A tyrosine on a β-strand, with leucines and acidic residues nearby, marks the site examined on the exosome complex component Rrp42 from an unclassified Candidatus Micrarchaeota archaeon.

Target sequence: MISMVLILDKIKAEEVKALAAKGERLDGRGFKDYRDIKVDVRPLQNPEGSAMAHFGDTKVLVGVKVDLVKPFADRPTDGVISVNCEFTPLAHPAFEPGPPKEESIELARVVDRAIRSAEVLPLAKLGENPTEDGRVLGVYVDVYPLDHNGNLTDAASLAAMCALKNTIVPKIEGDLLIRGEDGGKLPLQRQATTCSFEVVSGNIFVDATDIEEIASYGRVSIGVTDDGFLCAGQKSGAAGISRDKLLELADLALENRKFLFSKI

Starting binder, a 119-residue nanobody: QVQLVESGGGLVQPGGSLRLSCAASGFTGGFAHMYWVRQAPGKGPEWLSHMFWGIDITKYTDSVKGRFTISRDNAKNTLYLQMNSLKPDDTAVYYCVARVFLLGMKYYWGQGTQVTVSS

Computed backbone of the complex, before any changes:
Amino acid sequence: MISMVLILDKIKAEEVKALAAKGERLDGRGFKDYRDIKVDVRPLQNPEGSAMAHFGDTKVLVGVKVDLVKPFADRPTDGVISVNCEFTPLAHPAFEPGPPKEESIELARVVDRAIRSAEVLPLAKLGENPTEDGRVLGVYVDVYPLDHNGNLTDAASLAAMCALKNTIVPKIEGDLLIRGEDGGKLPLQRQATTCSFEVVSGNIFVDATDIEEIASYGRVSIGVTDDGFLCAGQKSGAAGISRDKLLELADLALENRKFLFSKI
Amino acid sequence: QVQLVESGGGLVQPGGSLRLSCAASGFTGGFAHMYWVRQAPGKGPEWLSHMFWGIDITKYTDSVKGRFTISRDNAKNTLYLQMNSLKPDDTAVYYCVARVFLLGMKYYWGQGTQVTVSS
């Protein structure tokens, strides 16, 4: 059963490559078109922030927790940001129960890098008002793919940004964090997200499905800010993408950012 | 502390039905992603179904889709698994499992309840 599913996916991936050579996609989209994007704001009540992003059938939930933590000894006035990702056993037929896989670690790293590189949430601002016992704010971002139908990176990044934007920091009195009381918003400096591209038969696909990712020769993910800067870049997959292609992808990411940010 | 207690297992004939219950407690300060998992003799765990404790999202593995239904009663803090059209292959220990946000990245397991489907 599992090997038959893999064979069918490989057959569909060959059709995707053939269609791409003709300027077409399996689902009828243009090469630069996103699937339908919806972002639900604060779908969870208990965490300090949350969001759920839908890119077509891809669904990613993000929760944000705020806590008081001891800072790192060498950076006693900086807060802490931690991004973690967990693939559920039922999110995709290829997912299996067990320790974190390389894909989940990579997804967490891409989301984390976009946030850090853009200085969305400066660490100094999280640590500027330490408690009497020297604790600072820690912001914990849990990324939780619920349905994987391709482009987890952009869905997770957009959901994470929305969750951070809508986080309510608990009120702090002395050395106590009083959950349920509104202590304000996170001190966000700007917004950031990612725009990911797959190379299929020499063509650039925006917002690839899972089958299109299987057909892809390589992926480029570009971090962008709402004020128009490039803040991160990650390439994965097979051999090189030309300098001209990278410039084209950068331009496209800057063009697409307004649409993506309009969703949050 | 998180505690999960399953009940409702037993012996049933093929084609029969059972409803499993999982009494859950200790989610103070967090929320949970709840699962039903079974383990047949000599096999690894099979993740059957899950539900968030706060969002109406449910998922099922193919082997039970259409026959099993996950649900919850928030007032009783109880998760259910309604099992219909039971087959001998459904014979296993059934576990309630919680993944609790805000209390670390830990899965909490109940002790399990035995389901035996036999003539």

Every structure and binding effect described here came from computation, and none was measured. Residues are numbered sequentially along each chain, not by an antibody scheme. Each step mutated the working design, the best nanobody up to that point, and was compared with it. The starting nanobody had no reliable pose on the target.

Step 1 combined I55F in CDR2 with R99N in CDR3, where neither original residue had assignable contacts. The pair was computed to be unfavorable and was dropped. The pose remained uncertain, so no contacts explained the loss.

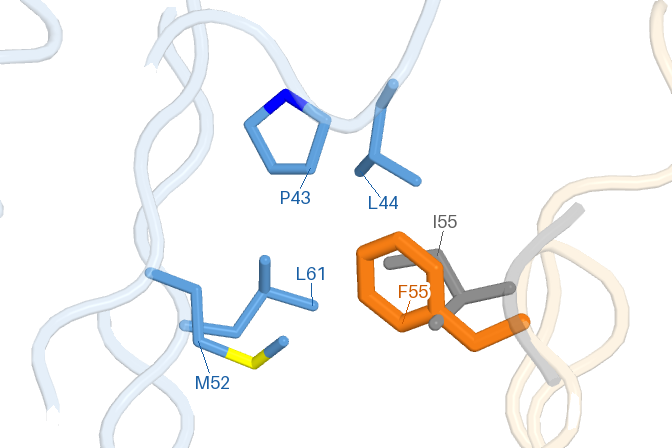
I55F near target P43, L44, M52 and L61, with the old side chain gray, the new one orange and target residues blue. These views use one predicted model apiece and draw its polar contacts as dashes; the text counts only contacts that most of the models share.

Step 2 tried the conservative mutations I55V and R99K at the same unplaced positions. The variant scored level with the working design and was not kept. Shortening one side chain and exchanging one cation for another left the pose unresolved.

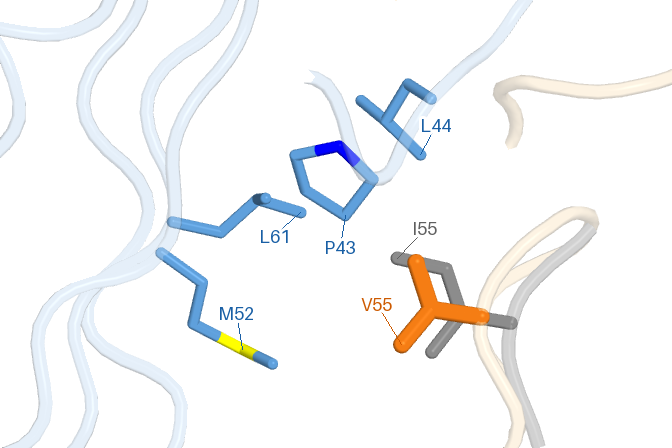
I55V with target P43, L44, M52 and L61.

In step 3, I57V in CDR2 accompanied Y107I in CDR3, again with no known partners. The prediction hardly moved, and both were set aside. The smaller side chains brought no dependable pose.

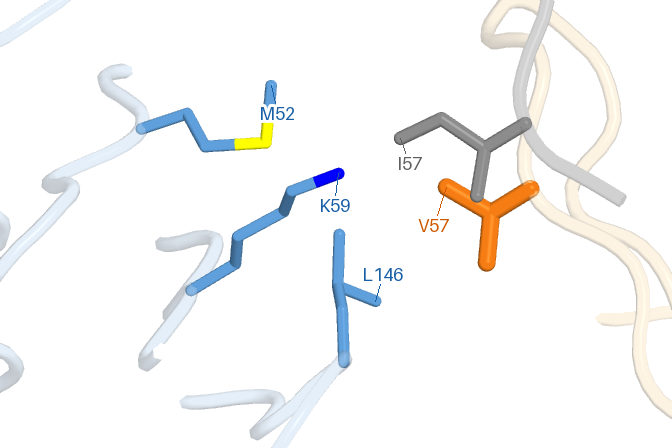
I57V with target M52, K59 and L146.

Step 4 enlarged the ring of the still unplaced binder Y107 through Y107W. This was expected to leave affinity about unchanged. The pose stayed uncertain, and tyrosine was retained.

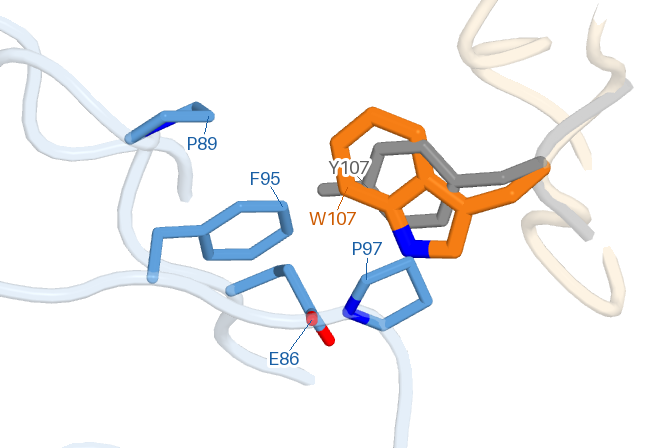
Y107W with target E86, P89, F95 and P97.

Step 5 paired H33F in CDR1 with G104R in CDR3, neither position having defined contacts. The variant came out ahead in the prediction and became the working design. A credible pose emerged, with binder F33 against target L61, T88, Y144 and L146, while R104 had no consistent partner. A nonpolar ring plausibly suited this largely hydrophobic patch better than histidine, although the two mutations were not tested separately.

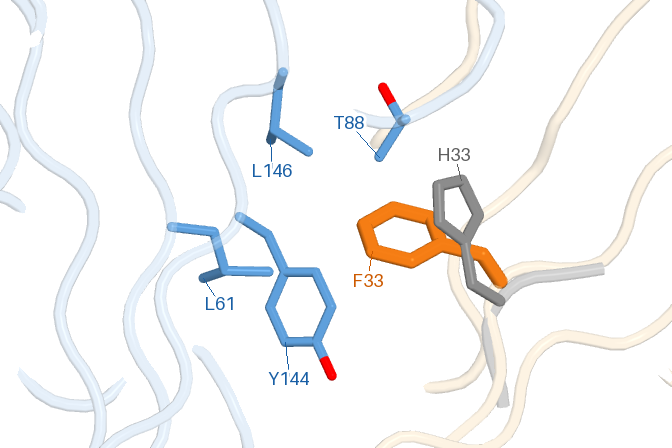
H33F with target L61, T88, Y144 and L146.

Step 6 introduced G29I at a CDR1 glycine that made no lasting contact. The variant was predicted to bind more weakly and was discarded. Its pose was no longer reliable, perhaps because the loop needed a backbone shape that a branched residue could not readily adopt.

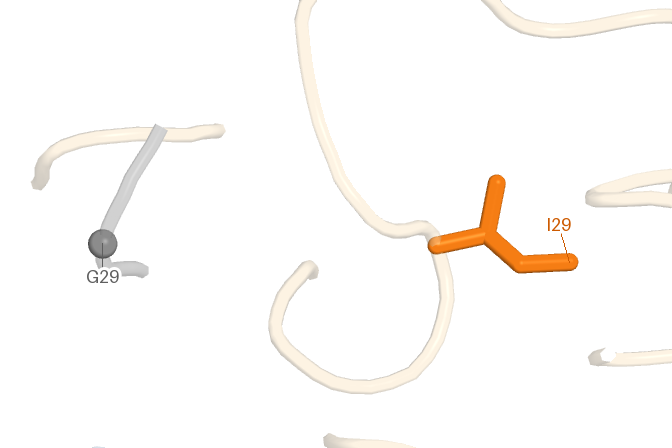
G29I, overlaid on the earlier design's pose, with no target residue close enough to draw.

Step 7 made G54Q in CDR2, where glycine only grazed target P43. It scored about even with the working design and was not adopted. Glutamine hydrogen-bonded to target N46 and the backbone of Q45, and binder L102 reached target K65. These bonds may have only repaid the cost of stripping water from the polar groups.

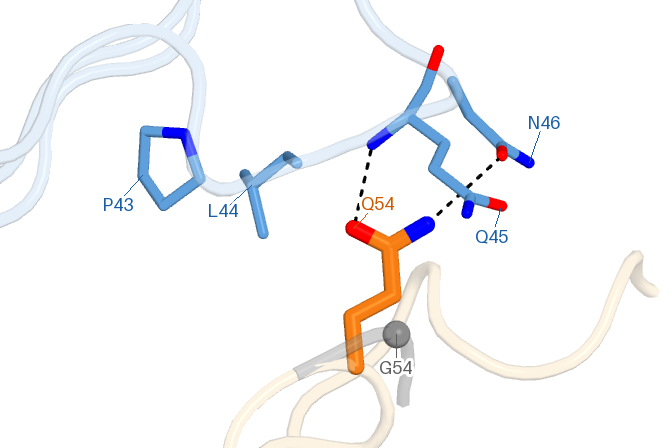
G54Q with target P43, L44, Q45 and N46.

Step 8 combined F52V in CDR2 with G54Q and R99K. Binder F52 had rested on target L44 and L61, and G54 had brushed P43. Binder R99 had formed a salt bridge with target E86 while stacking against and hydrogen-bonding to Y144. The variant was predicted to bind far more tightly, and all three mutations were carried forward.

V52 kept only target L61, Q54 repeated its hydrogen bonds, and K99 kept only the salt bridge. CDR3 also shifted: binder L102 met target K65, R104 met N84, and M105 moved from N84 and E86 to P99, while Y107 drew back from E86. Smaller side chains at 52 and 99 may have let the loop settle. G54Q alone had been neutral, but no single mutation could be credited.

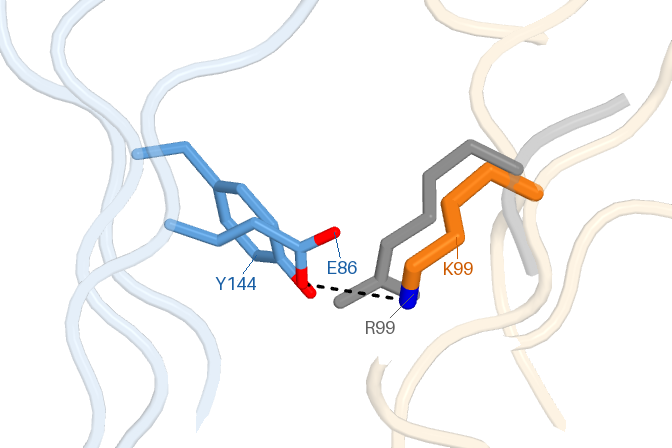
R99K with target E86 and Y144.

Step 9 tested Y107K at a tyrosine that lightly touched target E86 and P89. It came out behind in the prediction and was dropped. Lysine formed a salt bridge with E86, but binder M105 lost target P99 and P100. With binder K99 already paired to E86, a second cation probably added too little to offset that lost packing.

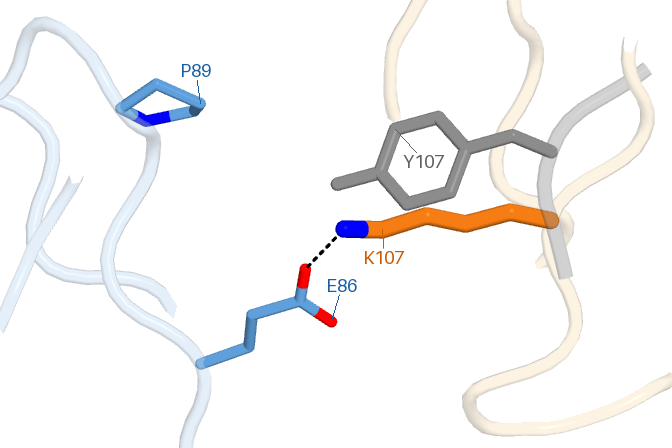
Y107K with target E86 and P89.

Step 10 made three CDR1 mutations, G29R, F33L and Y35R. The G29 backbone had hydrogen-bonded to target K65, F33 had lain against T88, Y144 and L146, and Y35 against P89. The set was computed to be strongly unfavorable and was rejected. R29 sat against the like-charged target R179, L33 scarcely reached Y144, and binder M105 lost P99. R35 gained a salt bridge with target E86, which binder Y107 also touched. Repulsion and lost aromatic packing likely outweighed these gains, in unknown proportions.

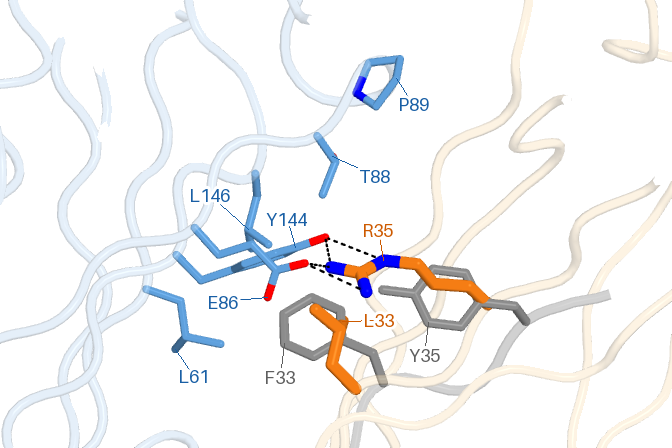
F33L and Y35R with target L61, E86, T88, P89, Y144 and L146.

Step 11 changed binder Y35 alone, replacing its ring against target P89 through Y35N. The mutation was expected to reduce affinity and was not kept. Asparagine found no stable partner, binder L102 lost target K65, and M105 lost P99 and P100, although the G30 backbone gained a hydrogen bond to N46. Aromatic rings pack well on proline, and this one may also have supported CDR3.

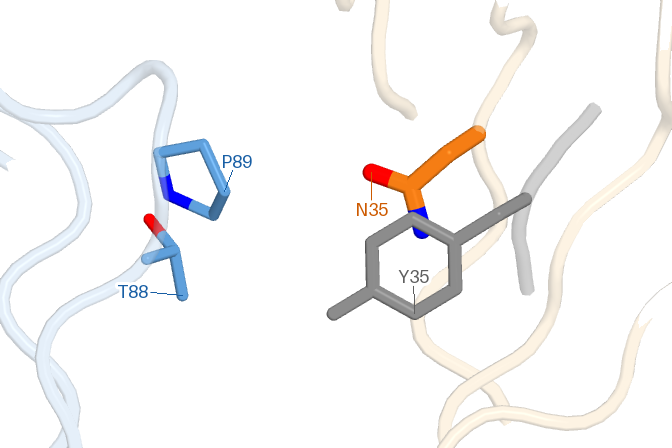
Y35N with target T88 and P89.

Step 12 applied I57Y to a CDR2 isoleucine that contacted target M52 and L146. The variant scored above the working design and replaced it. Tyrosine lay against target K59, L146 and D147 and hydrogen-bonded to D147 and the L146 backbone. Binder I55 traded target L44 for M52, F31 reached L61, and K99 packed closer to E86. A ring bearing a hydroxyl apparently suited this boundary between nonpolar and charged surface.

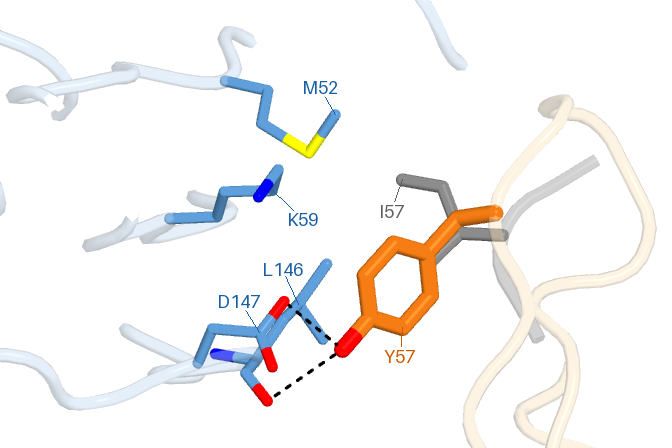
I57Y with target M52, K59, L146 and D147.

Step 13 joined F33V with K59L in CDR2. Binder F33 had covered target L61, Y144 and L146. Binder K59 had packed against target L90 and D147, with a salt bridge to D147 and hydrogen bonds to the L90 and A91 backbones. The pair was predicted to bind more weakly and was abandoned. V33 made no steady contact, L59 only skimmed L90, L146 and D147, and binder Y57 lost its bond to the L146 backbone and its packing on D147. Either the missing ring or the missing amine could have been responsible.

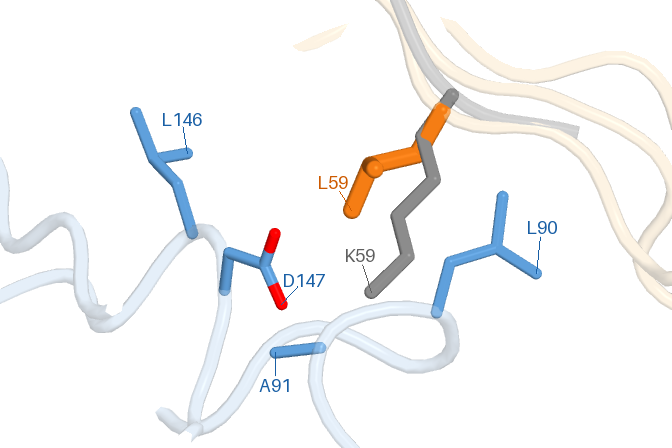
Binder K59L with target L90, A91, L146 and D147.

Step 14 made Y107N, with the tyrosine now resting on target P89. It scored below the working design and was dropped. Asparagine did not engage the target, binder framework residue W47 lost L90, and M105 lost P99. As with lysine, removing the ring seemed to loosen neighboring packing, whereas the earlier neutral mutations here had been made before any pose was established.

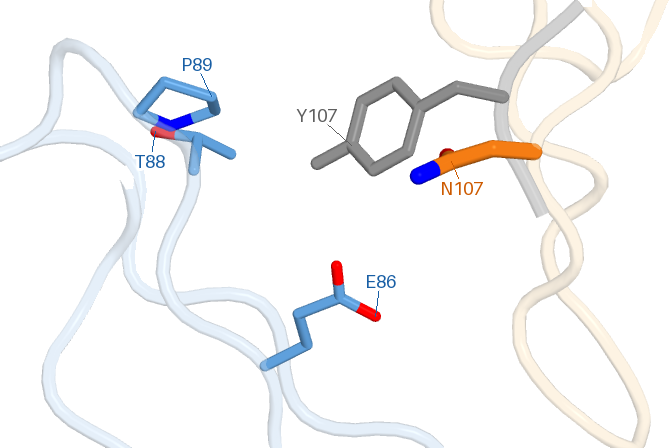
Y107N with target E86, T88 and P89.

Step 15 tried F33W at the binder ring seated on target L61, Y144 and L146. This was computed to be unfavorable, so phenylalanine stayed. Tryptophan touched the same three residues, but binder M105 again lost target P99. The larger ring may have displaced CDR3 without finding a new partner.

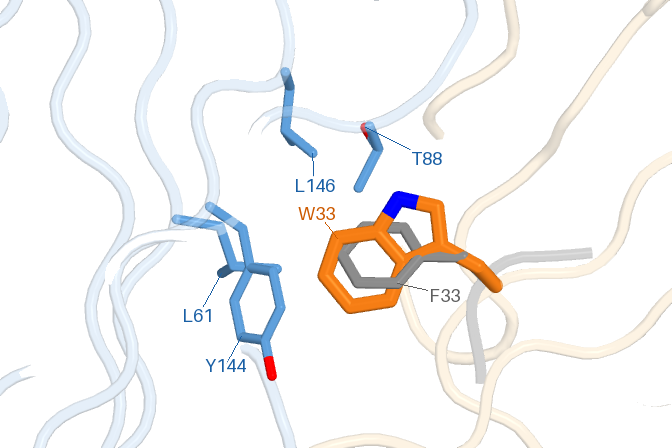
F33W with target L61, T88, Y144 and L146.

Step 16 introduced L103E at a CDR3 leucine with no persistent target contact. The mutation was expected to enhance affinity and was adopted. Glutamate also lacked a partner, and binder F31 lost target L44 and L61, so the contacts did not explain the gain. A polar residue may simply have suited a position facing solvent.

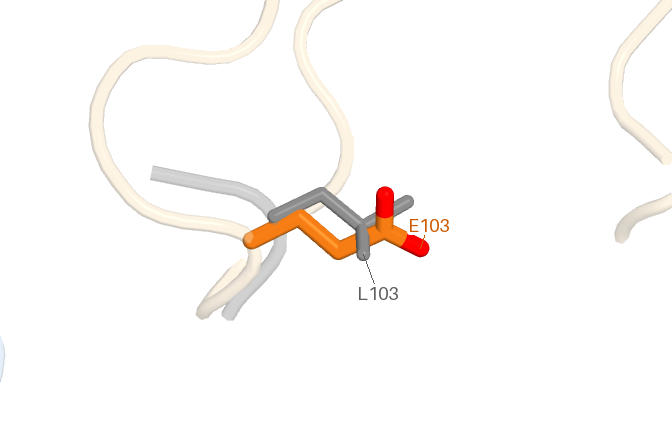
L103E, with no target residue close enough to draw.

Step 17 made F31Y in CDR1, where phenylalanine lay against target N46 and P47. It came out ahead in the prediction and was kept. Tyrosine retained only N46, with no hydrogen bond evident, while binder L102 gained target G63. The benefit may have come indirectly through that CDR3 packing.

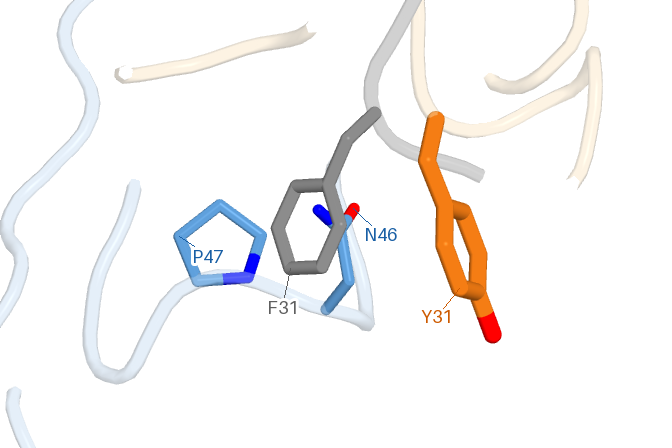
F31Y with target N46 and P47.

The best design overall carried F31Y, H33F, F52V, G54Q, I57Y, R99K, L103E and G104R. It was predicted to bind far more tightly than the starting nanobody, with a confidently modelled interface.

Final sequence: QVQLVESGGGLVQPGGSLRLSCAASGFTGGYAFMYWVRQAPGKGPEWLSHMVWQIDYTKYTDSVKGRFTISRDNAKNTLYLQMNSLKPDDTAVYYCVAKVFLERMKYYWGQGTQVTVSS

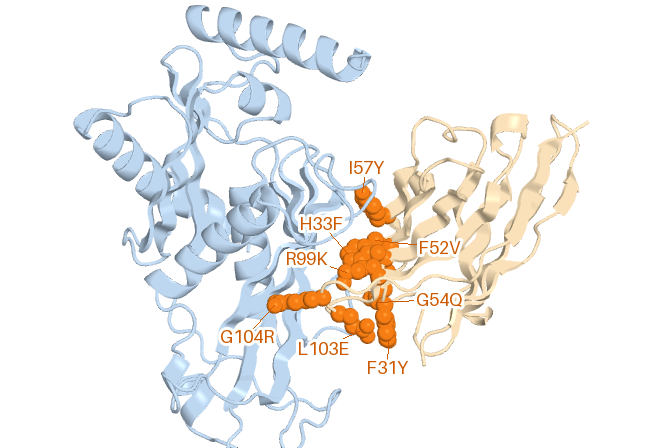
The final complex, with the target pale blue, the binder pale orange and side chains that differ from the start as orange spheres.

The predictions favored aromatic packing bordered by complementary charges. Binder position 33 was best served by phenylalanine on target L61, Y144 and L146. Tyrosines at binder 35 and 107 suited target P89, and one at 57 suited L146 and D147. Binder K59, K99 and R104 paired with target D147, E86 and D142, respectively, although none was isolated by a single mutation. Binder L102 lay across target G63 to K65, M105 rested on P99 and P100, and Y31 and Q54 met the loop from L44 to N46. Glutamate was preferred to leucine at the noncontacting binder position 103.

The predictions disfavored designs that replaced binder G29, resized F33, removed the amine at 59, or traded the rings at 35 and 107 for polar or charged side chains. Extra salt bridges to target E86 did not rescue lost packing, and loss of the contact between binder M105 and target P99 repeatedly accompanied weaker predicted binding.